Antibody Fv designs against a YebG family protein

The target, a YebG family protein from Gammaproteobacteria: MAVVAVWKCDRDGAMFDNKKDAEEHDKMLELAANITALIERNVEGVSEEASEEIGLMLAKRREVLAKACKGKPEELLAAEEVSEQQEAETAEENVTPLAVNQ

The starting Fv (numbered sequentially along each chain, with H: for heavy, L: for light and no prefix for target residues): VH: QVQLVQSGAEVKKPGSSVKVSCKASGYNLIFYLTEWVRQAPGQGLEWMGIIFPFLGFYDYNQRFKGRVTITADESTSTAYMELSSLRSEDTAVYYCARGSVLSREESQLWGQGTLVTVSS VL: DIVMTQTPLSLSVTPGQPASISCRSSQSLVNEKGNSLLHWYLQKPGQSPQLLIYEASNRASGVPDRFSGSGSGTDFTLKISRVEAEDVGVYYCMQDLENPYTFGQGTKLEIK

Predicted complex (target, then binder):
């Protein structure tokens, strides 16, 4: 019997077949929102759009950032290791979802 | 400033395809939701689908599954909606709209609409 | 599919008077966080839609405070405390709780 429970992220509509992945996704987007708010509150001259882009970019790399804080700061700039949607690479459009959308 | 500009009106024959473009100016489209909504003449609004390029997420209205493809091109900051196997019922104005995953309260940004007419 | 039913479908109002539009969903729109994923849009003549209210009761940025939303679950109301000429157009409720996202059939507001 295979009734698959589905969790949906309200911010982007992404669907997950287990609760842990959905919660990790929600936490990442919440972190992005808080980074954005921190910038907007403390840094003048940064547009709303730029603050959101920075928030999303840093939140997506949150594990790399955490490792850099504990180790060598320059590791924050390292090309990515586990994501197959690599920055150092192919020009294929990145429209394939990270989660299955059914 | 910040805006969405869509491609021009099109007249298509039944059975063909149309691809409507939606170019974002003043912001990087990759970091935002882009949704597609259509409106047949004299009718209400119908949601077609959504894309979030930054995380590689997309979803389609299941009634269009198999006929709709939504994509984005980072280099031109342009989203596309392609509808295949066109029927006369697909005659509508097609809109793109930007949404923020981080702040729902800001006013959404909408394109001006693209009329697609399907007739023999 | 979640069916969204608006009443009335047409409304004619004297300027300065209040207006009220109802939206009923065929199932609850409450998500796991307790928020109702019901939104209100206005489409003015010849224009693209614009967001007025998100999550039942929150005004979008730049929306005048004469617009307010209320309700939860399956029954929702949009109110305009004093209708102005620029408020004419078609009002839609919309849910994005589950695919397909769906709109109500629209309520056309006209000035008497």
């Amino acid at each position: 019997m295979a009734v698959v429970a589905v969790w949906k992220c309200d911010r982007d509509g992404a669907m997950f077949d287990n609760k842990k992945d959905a919660e990790e996704h929600d936490k990442m987007l919440e972190l992005a929102a808080n980074i954005t708010a921190l910038i907007e509150r403390n840094v003048e001259g940064v547009s709303e759009e730029a603050s959101e882009e920075i928030g999303l970019m840093l939140a997506k790399r949150r594990e790399v950032l955490a490792k850099a804080c504990k180790g060598k700061p320059e590791e924050l700039l390292a090309a990515e290791e586990v994501s197959e949607q690599q920055e150092a690479e192919t020009a294929e459009e990145n429209v394939t979802p990270l989660a299955v959308n059914q | 400033q910040v805006q969405l500009v869509q491609s021009g009106a099109e007249v298509k024959k039944p059975g063909s395809s149309v691809k409507v473009s939606c170019k974002a100016s003043g912001y990087n489209l990759i970091f935002y939701l882009t949704e597609w909504v259509r409106q047949a003449p004299g009718q209400g609004l119908e949601w077609m689908g959504i894309i979030f390029p930054f995380l590689g997420f997309y979803d389609y209205n299941q009634r269009f599954k198999g006929r709709v493809t939504i994509t984005a091109d980072e280099s031109t900051s342009t989203a596309y909606m392609e509808l295949s196997s066109l029927r006369s019922e697909d005659t509508a104005v097609y809109y793109c709209a930007r949404g923020s995953v981080l702040s729902r309260e800001e006013s959404q940004l909408w394109g001006q609409g693209t009329l697609v007419t399907v007739s023999s | 599919d979640i069916v969204m039913t608006q009443t009335p479908l047409s409304l004619s109002v004297t300027p300065g008077q209040p207006a009220s539009i109802s939206c009923r969903s065929s199932q609850s729109l409450v998500n796991e966080k307790g928020n109702s994923l019901l939104h209100w849009y206005l489409q003015k003549p010849g224009q693209s839609p614009q967001l007025l209210i998100y999550e039942a009761s929150n005004r979008a940025s730049g929306v005048p405070d004469r617009f307010s939303g209320s309700g939860s679950g399956t029954d929702f109301t949009l109110k305009i405390s004093r209708v102005e000429a620029e408020d004419v157009g078609v009002y839609y409720c919309m849910q994005d709780l589950e695919n397909p996202y769906t709109f109500g059939q629209g309520t056309k507001l006209e000035i008497k």

All structures and effects here are computational: a prediction, not an assay, decides each outcome.

The first design has leucine in place of H:Tyr58 and tyrosine in place of L:Leu97, and its predicted binding is on par with that of the starting Fv. H:Tyr58 rests against target Val95 and Thr96, while leucine finds no lasting partner, so that contact seems dispensable. Either residue at L:97 only grazes Lys8. The starting Fv remains the parent sequence.

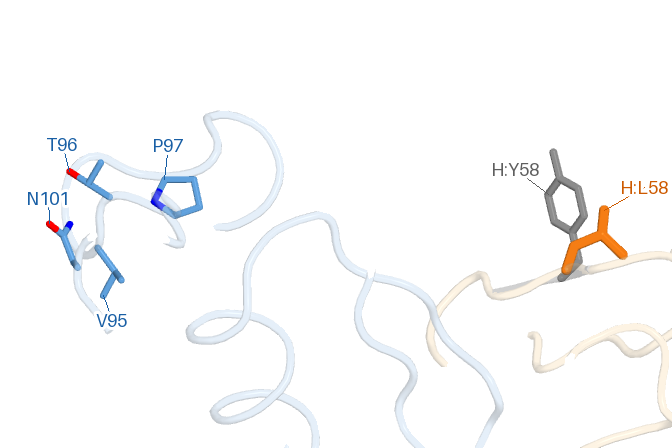
Leucine in place of H:Tyr58 near target Val95 and Thr96, with the old side chain gray, the new one orange and target residues blue. Here and below, any dashes link polar atoms that lie close in one sampled model; a bond that most other predictions lack is treated as absent in the text.

With glycine in place of H:Phe52 and tyrosine in place of H:Phe57, predicted binding worsens. Glycine has no side chain to replace the ring that lies against target Asp12 and Leu56. The tyrosine keeps Gly13, Ala14 and Pro97 but also leaves Asp12. Lost packing is a plausible cause, and neither swap is kept.

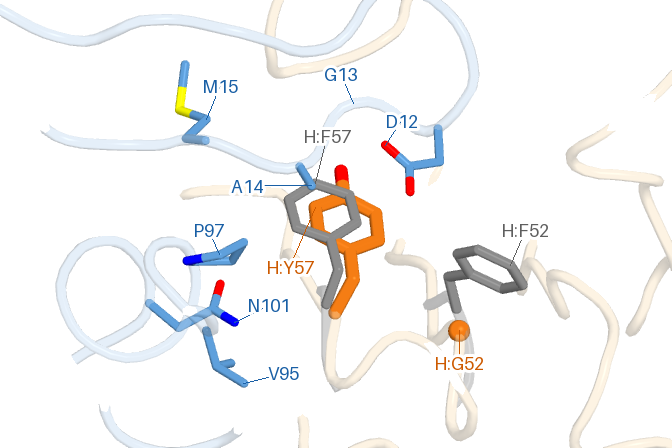
Glycine at H:52 and tyrosine at H:57, with target Asp12, Gly13, Ala14 and Pro97.

As far as predicted binding goes, methionine in place of H:Val101 with glycine in place of L:Asp96 is neutral. The original residues make backbone hydrogen bonds to target Arg11 and Lys8, respectively. The Fv now sits differently, with methionine against Val6 and Leu29, so the tie says little about those bonds. The parent sequence stands.

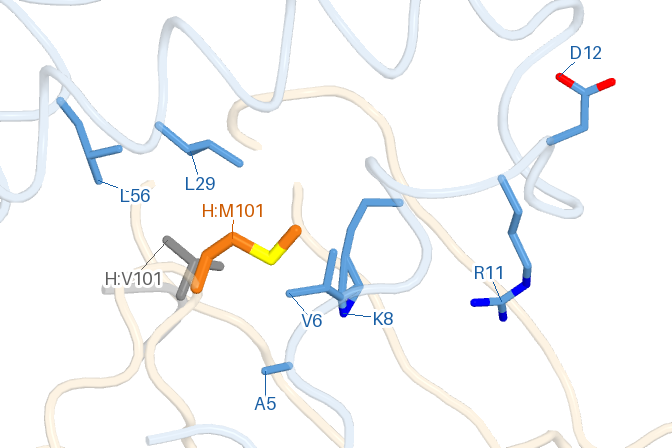
Methionine in place of H:Val101, with target Val6, Arg11, Asp12 and Leu29.

The design with aspartate in place of H:Phe54 and isoleucine in place of H:Val101 is predicted to bind far more weakly than the parent sequence, and is dropped. Both original residues contact target Leu56, and H:Phe54 also lies along Lys60. A charge beside Leu56 could be costly, but the new complex cannot be placed reliably, so contacts cannot confirm this.

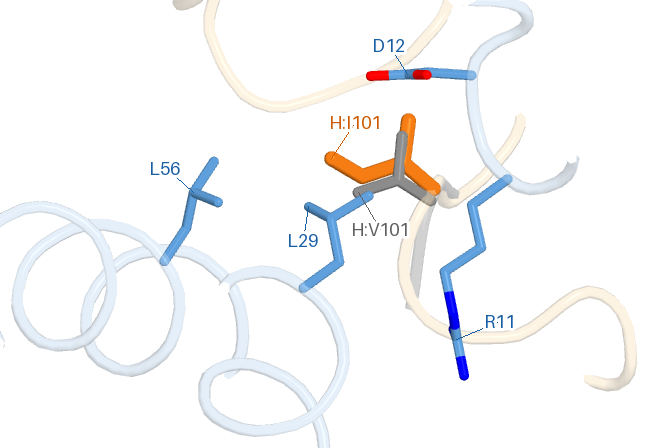
Isoleucine in place of H:Val101, with target Arg11, Asp12 and Leu56.

With aspartate in place of H:Gly56 and threonine in place of H:Glu106, predicted binding holds. Threonine removes a negative charge close to target Glu48 and Glu52, but gives up most of the packing on Glu48, and these effects may cancel. The aspartate makes no consistent contact. Neither swap carries forward.

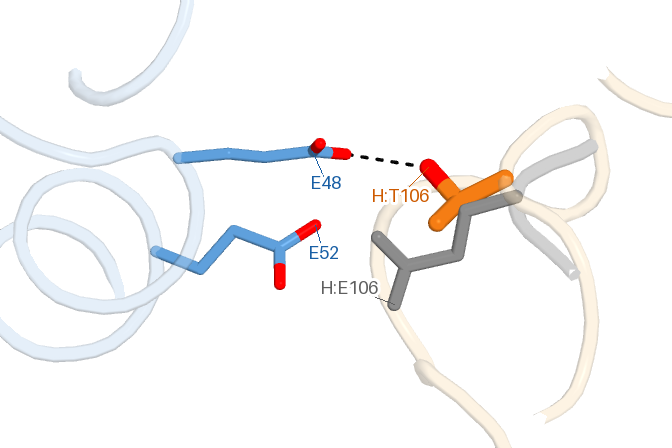
Threonine in place of H:Glu106, with target Glu48 and Glu52.

For predicted binding, leucine in place of H:Phe57 with tyrosine in place of L:Asn99 is beneficial. The asparagine has no stable partner, whereas the larger tyrosine reaches target Lys8, Gly13 and Met15 and hydrogen-bonds to the Gly13 backbone. Leucine keeps Asp12 and Ala14 while releasing Gly13 and Pro97. The added contacts may explain the gain, though the swaps are not tested separately. This design becomes the parent sequence.

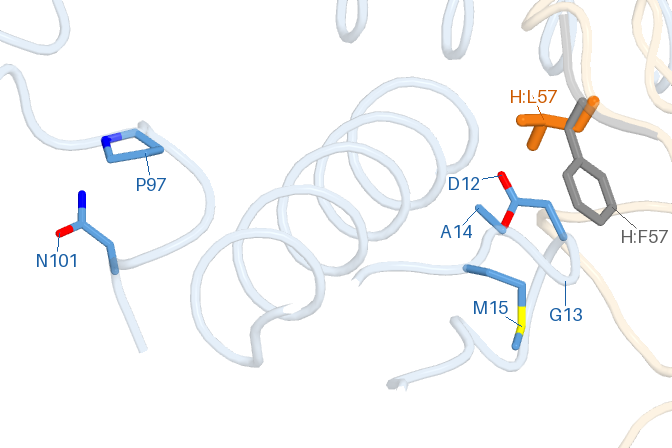
Leucine in place of H:Phe57, with target Asp12, Gly13, Ala14 and Pro97.

The design with methionine in place of H:Tyr32 and tryptophan in place of H:Leu102 has far weaker predicted binding than the parent sequence. Methionine cannot reproduce the tyrosine's hydrogen bond to target Glu52, and H:Ser100 loses its bond there too. Tryptophan covers the same Ala32, Ala33, Glu52 and Leu56 as leucine, but without the backbone bond to Arg11. Lost bonds and added bulk may both contribute, and the pair is discarded.

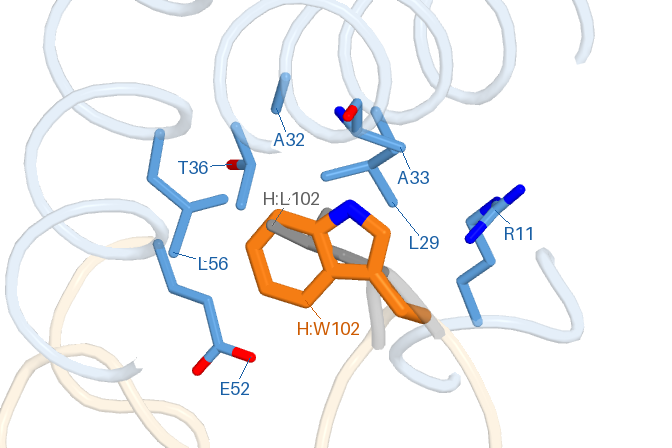
Tryptophan in place of H:Leu102, with target Ala32, Ala33, Glu52 and Leu56.

With threonine in place of H:Ser103 and methionine in place of H:Ser107, predicted binding holds. Threonine, like serine, only brushes target Glu52, and H:107 stays out of regular contact. Both positions appear peripheral, and the parent sequence is unchanged.

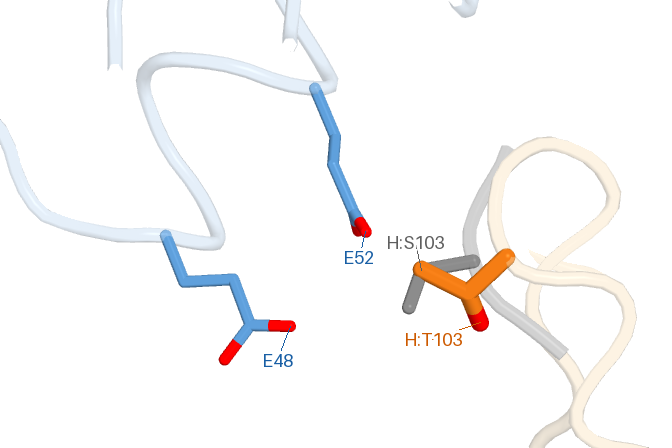
Threonine in place of H:Ser103 near target Glu48 and Glu52, with the old binder laid onto the new pose.

As far as predicted binding goes, tyrosine in place of H:Asn28 with histidine in place of L:Leu37 is detrimental. At H:28, a faint touch on target Glu53 becomes packing and a backbone hydrogen bond. Histidine keeps the leucine's contact with Asp10 and adds a hydrogen bond, although L:Asn31 stops packing there. These mostly added contacts do not explain the decline. Neither swap is kept.

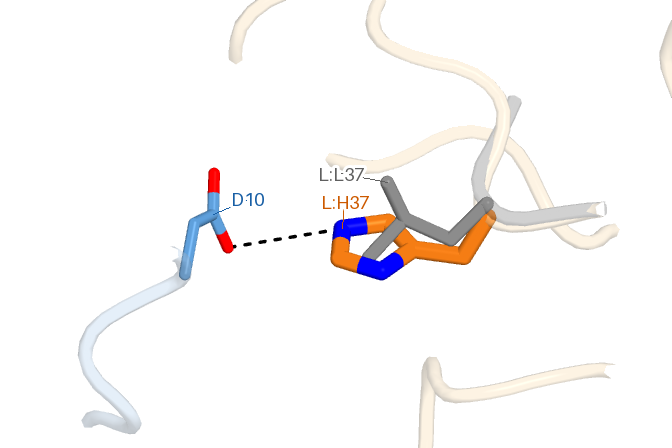
Histidine in place of L:Leu37 near target Asp10, with the old binder laid onto the new pose.

The design with leucine in place of H:Tyr32 and tyrosine in place of H:Phe52 is predicted to bind more weakly than the parent sequence. Leucine loses both the hydrogen bond and the packing with target Glu52, while the new tyrosine keeps Asp12 but leaves Leu56. This again suggests that Glu52 wants a hydrogen-bond donor at H:32, without isolating the effect. The parent sequence stays.

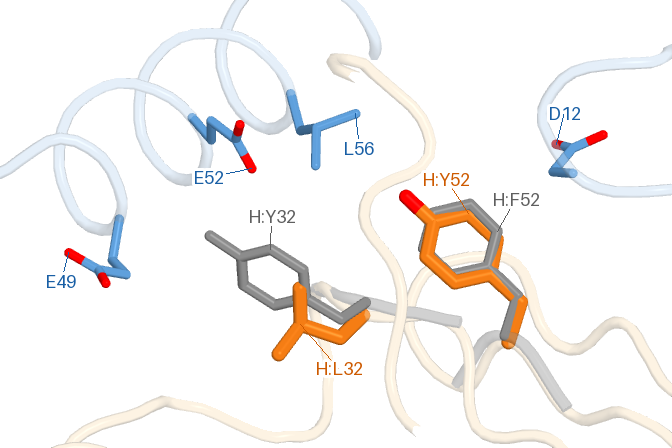
Leucine at H:32 and tyrosine at H:52, with target Asp12, Glu52 and Leu56.

With valine in place of H:Leu55 and serine in place of L:Asn31, predicted binding improves. The leucine lies against target Lys60, whereas valine meets His25, and neighbouring H:Phe54 gains Met28. Serine preserves the hydrogen bond to Asp10 without the asparagine's packing. The smaller side chains may let the loops settle more comfortably, and both join the parent sequence.

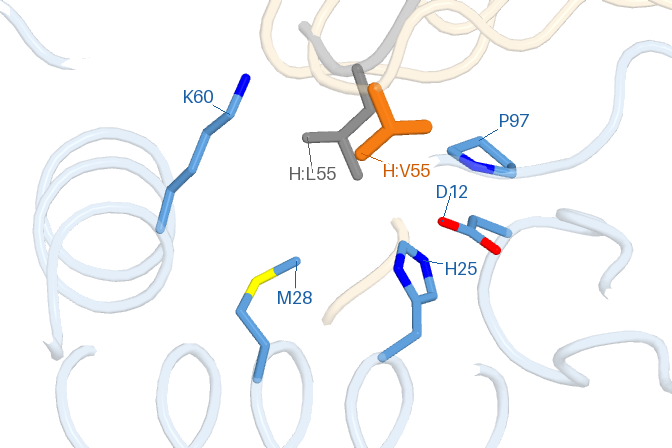
Valine in place of H:Leu55, with target His25, Met28 and Lys60.

For predicted binding, lysine in place of H:Glu106 with serine in place of L:Glu32 is detrimental. Lysine replaces a like-charge approach to target Glu48 with a salt bridge to Glu52. Serine, however, gives up the glutamate's hydrogen bond to Trp7 and salt bridge with Lys19, and bonds to Asp10 as L:Ser31 lets go of it. The light-chain losses may outweigh the new charge pair. Both swaps are dropped.

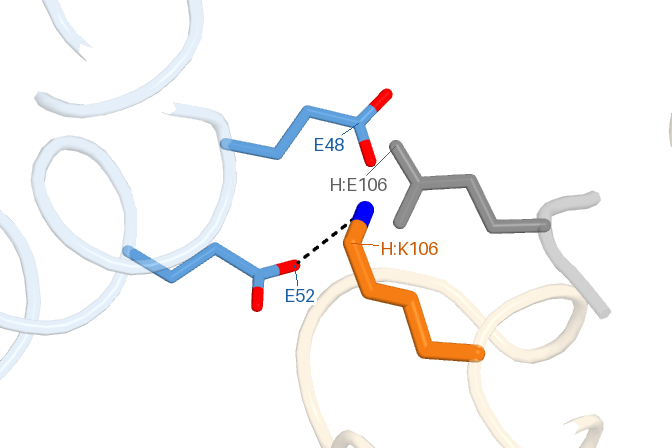
Lysine in place of H:Glu106 near target Glu48 and Glu52, with the old binder laid onto the new pose.

The design with threonine in place of H:Val55 and asparagine in place of L:Tyr99 has weaker predicted binding than the parent sequence. Returning to asparagine removes the contacts with target Lys8, Gly13 and Met15, and L:Tyr101 also loses Lys8. The more polar threonine only skims His25. This supports a role for L:Tyr99, though the threonine may share the blame. The parent sequence is retained.

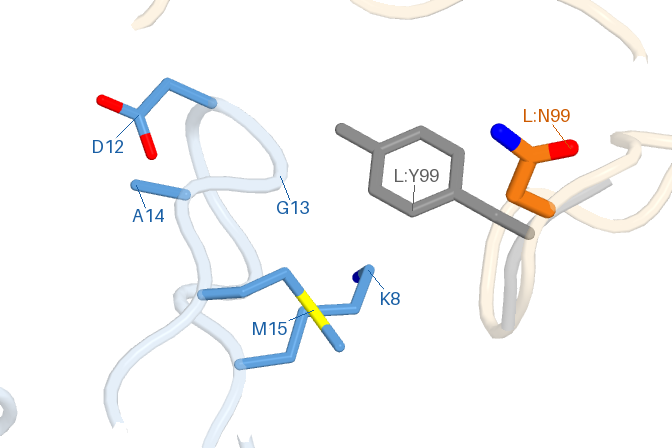
Asparagine in place of L:Tyr99, with target Lys8, Gly13 and Met15.

With threonine in place of H:Ser103 and phenylalanine in place of H:Ser107, predicted binding holds. H:103 still just grazes target Glu52, and even a large ring finds no partner at H:107. H:Ser100 loses its hydrogen bond to Glu52, so that bond may not be essential. Neither swap carries forward.

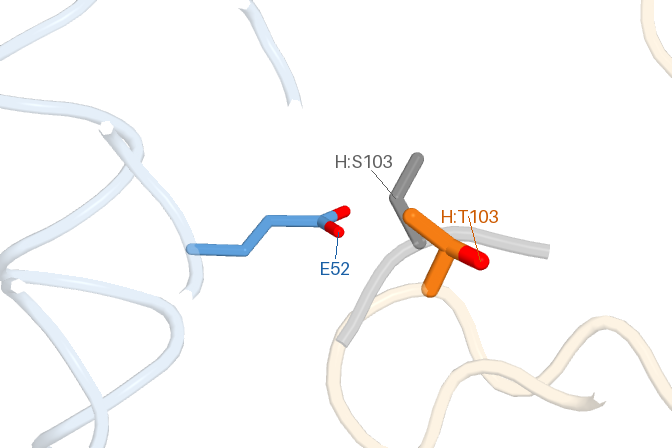
Threonine in place of H:Ser103, with target Glu52.

As far as predicted binding goes, isoleucine in place of H:Tyr58 with serine in place of L:Lys33 is neutral. Isoleucine loses only a glancing contact with target Ala99, and serine, like lysine, hardly reaches Asp10 and Asp26. Little seems to depend on either side chain, and the parent sequence stands.

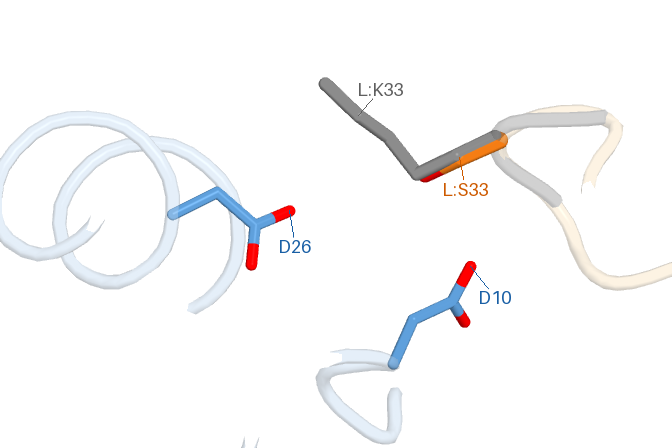
Serine in place of L:Lys33, with target Asp10 and Asp26.

The design with lysine in place of H:Leu102 and tyrosine in place of H:Ser103 is predicted to bind far more weakly than the parent sequence. Lysine leaves target Ala32, Glu52 and Leu56, lying instead along Ala33 and Thr36 with a salt bridge to Glu40. The new tyrosine finds no lasting contact, and H:Tyr32 loses its bond to Glu52. A salt bridge apparently cannot make up for leaving this largely nonpolar patch. The pair is discarded.

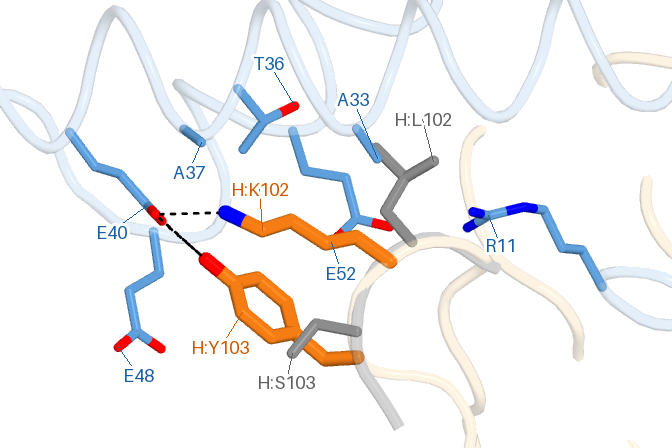
Lysine at H:102 and tyrosine at H:103, with target Ala33, Thr36, Glu40 and Glu52.

With lysine in place of H:Gly26 and tyrosine in place of L:Leu37, predicted binding worsens sharply. Lysine loses the glycine's slight touch on target Glu49. Tyrosine adds a hydrogen bond to Asp10, but L:Ser31 loses its own, and H:Val101 leaves Leu56. Crowding around Asp10 or the loss of a flexible glycine could be responsible, though the contacts do not account for so large a drop. Neither swap is kept.

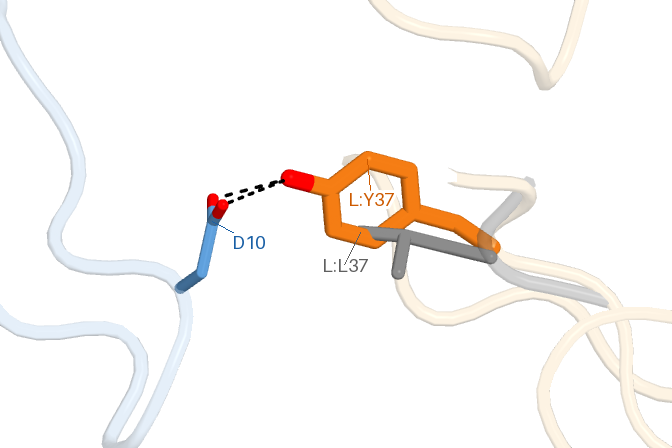
Tyrosine in place of L:Leu37 near target Asp10, with the old binder laid onto the new pose.

The best design overall carries H:Val55, H:Leu57, L:Ser31 and L:Tyr99. Its interface is modelled with confidence, and its predicted binding is far stronger than that of the starting Fv.

Its sequence: VH: QVQLVQSGAEVKKPGSSVKVSCKASGYNLIFYLTEWVRQAPGQGLEWMGIIFPFVGLYDYNQRFKGRVTITADESTSTAYMELSSLRSEDTAVYYCARGSVLSREESQLWGQGTLVTVSS VL: DIVMTQTPLSLSVTPGQPASISCRSSQSLVSEKGNSLLHWYLQKPGQSPQLLIYEASNRASGVPDRFSGSGSGTDFTLKISRVEAEDVGVYYCMQDLEYPYTFGQGTKLEIK

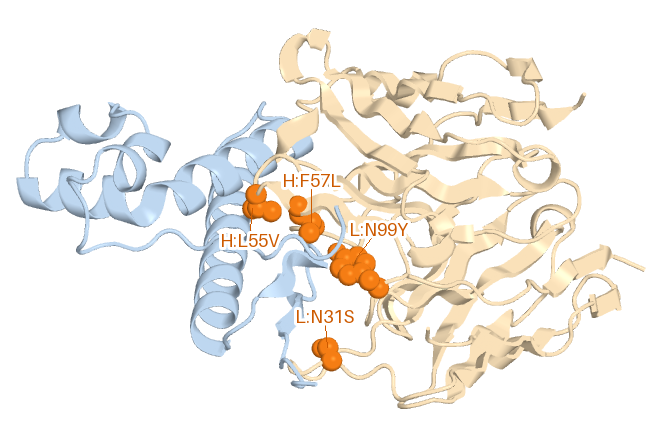
The whole final complex, with the target pale blue, the binder pale orange and side chains that differ from the start as orange spheres.

On the target's helices, the predictions favor nonpolar side chains around Leu56: aromatic rings at H:31 and H:54, valine at H:101, and leucine at H:102, which also covers Ala32 and Ala33. The acidic residues nearby take polar partners, with H:Tyr32 hydrogen-bonding to Glu52 and H:Arg98 pairing with Glu49.

Along the target's strands and loop from Trp7 to Met15, they favor tyrosines at L:99 and L:101 beside Lys8, phenylalanine at H:52 against Asp12, and leucine at H:57 over Gly13 and Ala14, with a compact valine nearby at H:55 against His25. Asp10 suits a small hydrogen-bonding residue at L:31 and leucine at L:37, while glutamate at L:32 reaches Trp7 and Lys19.

The predictions disfavor charge at H:54 or H:102, rings at H:102 or L:37, and removal of H:Tyr32 or H:Phe52, although each of these lessons comes from paired swaps. Changes at H:58, H:107 and L:33 offer little, and a new hydrogen bond or salt bridge tends not to help when established contacts are lost along with it.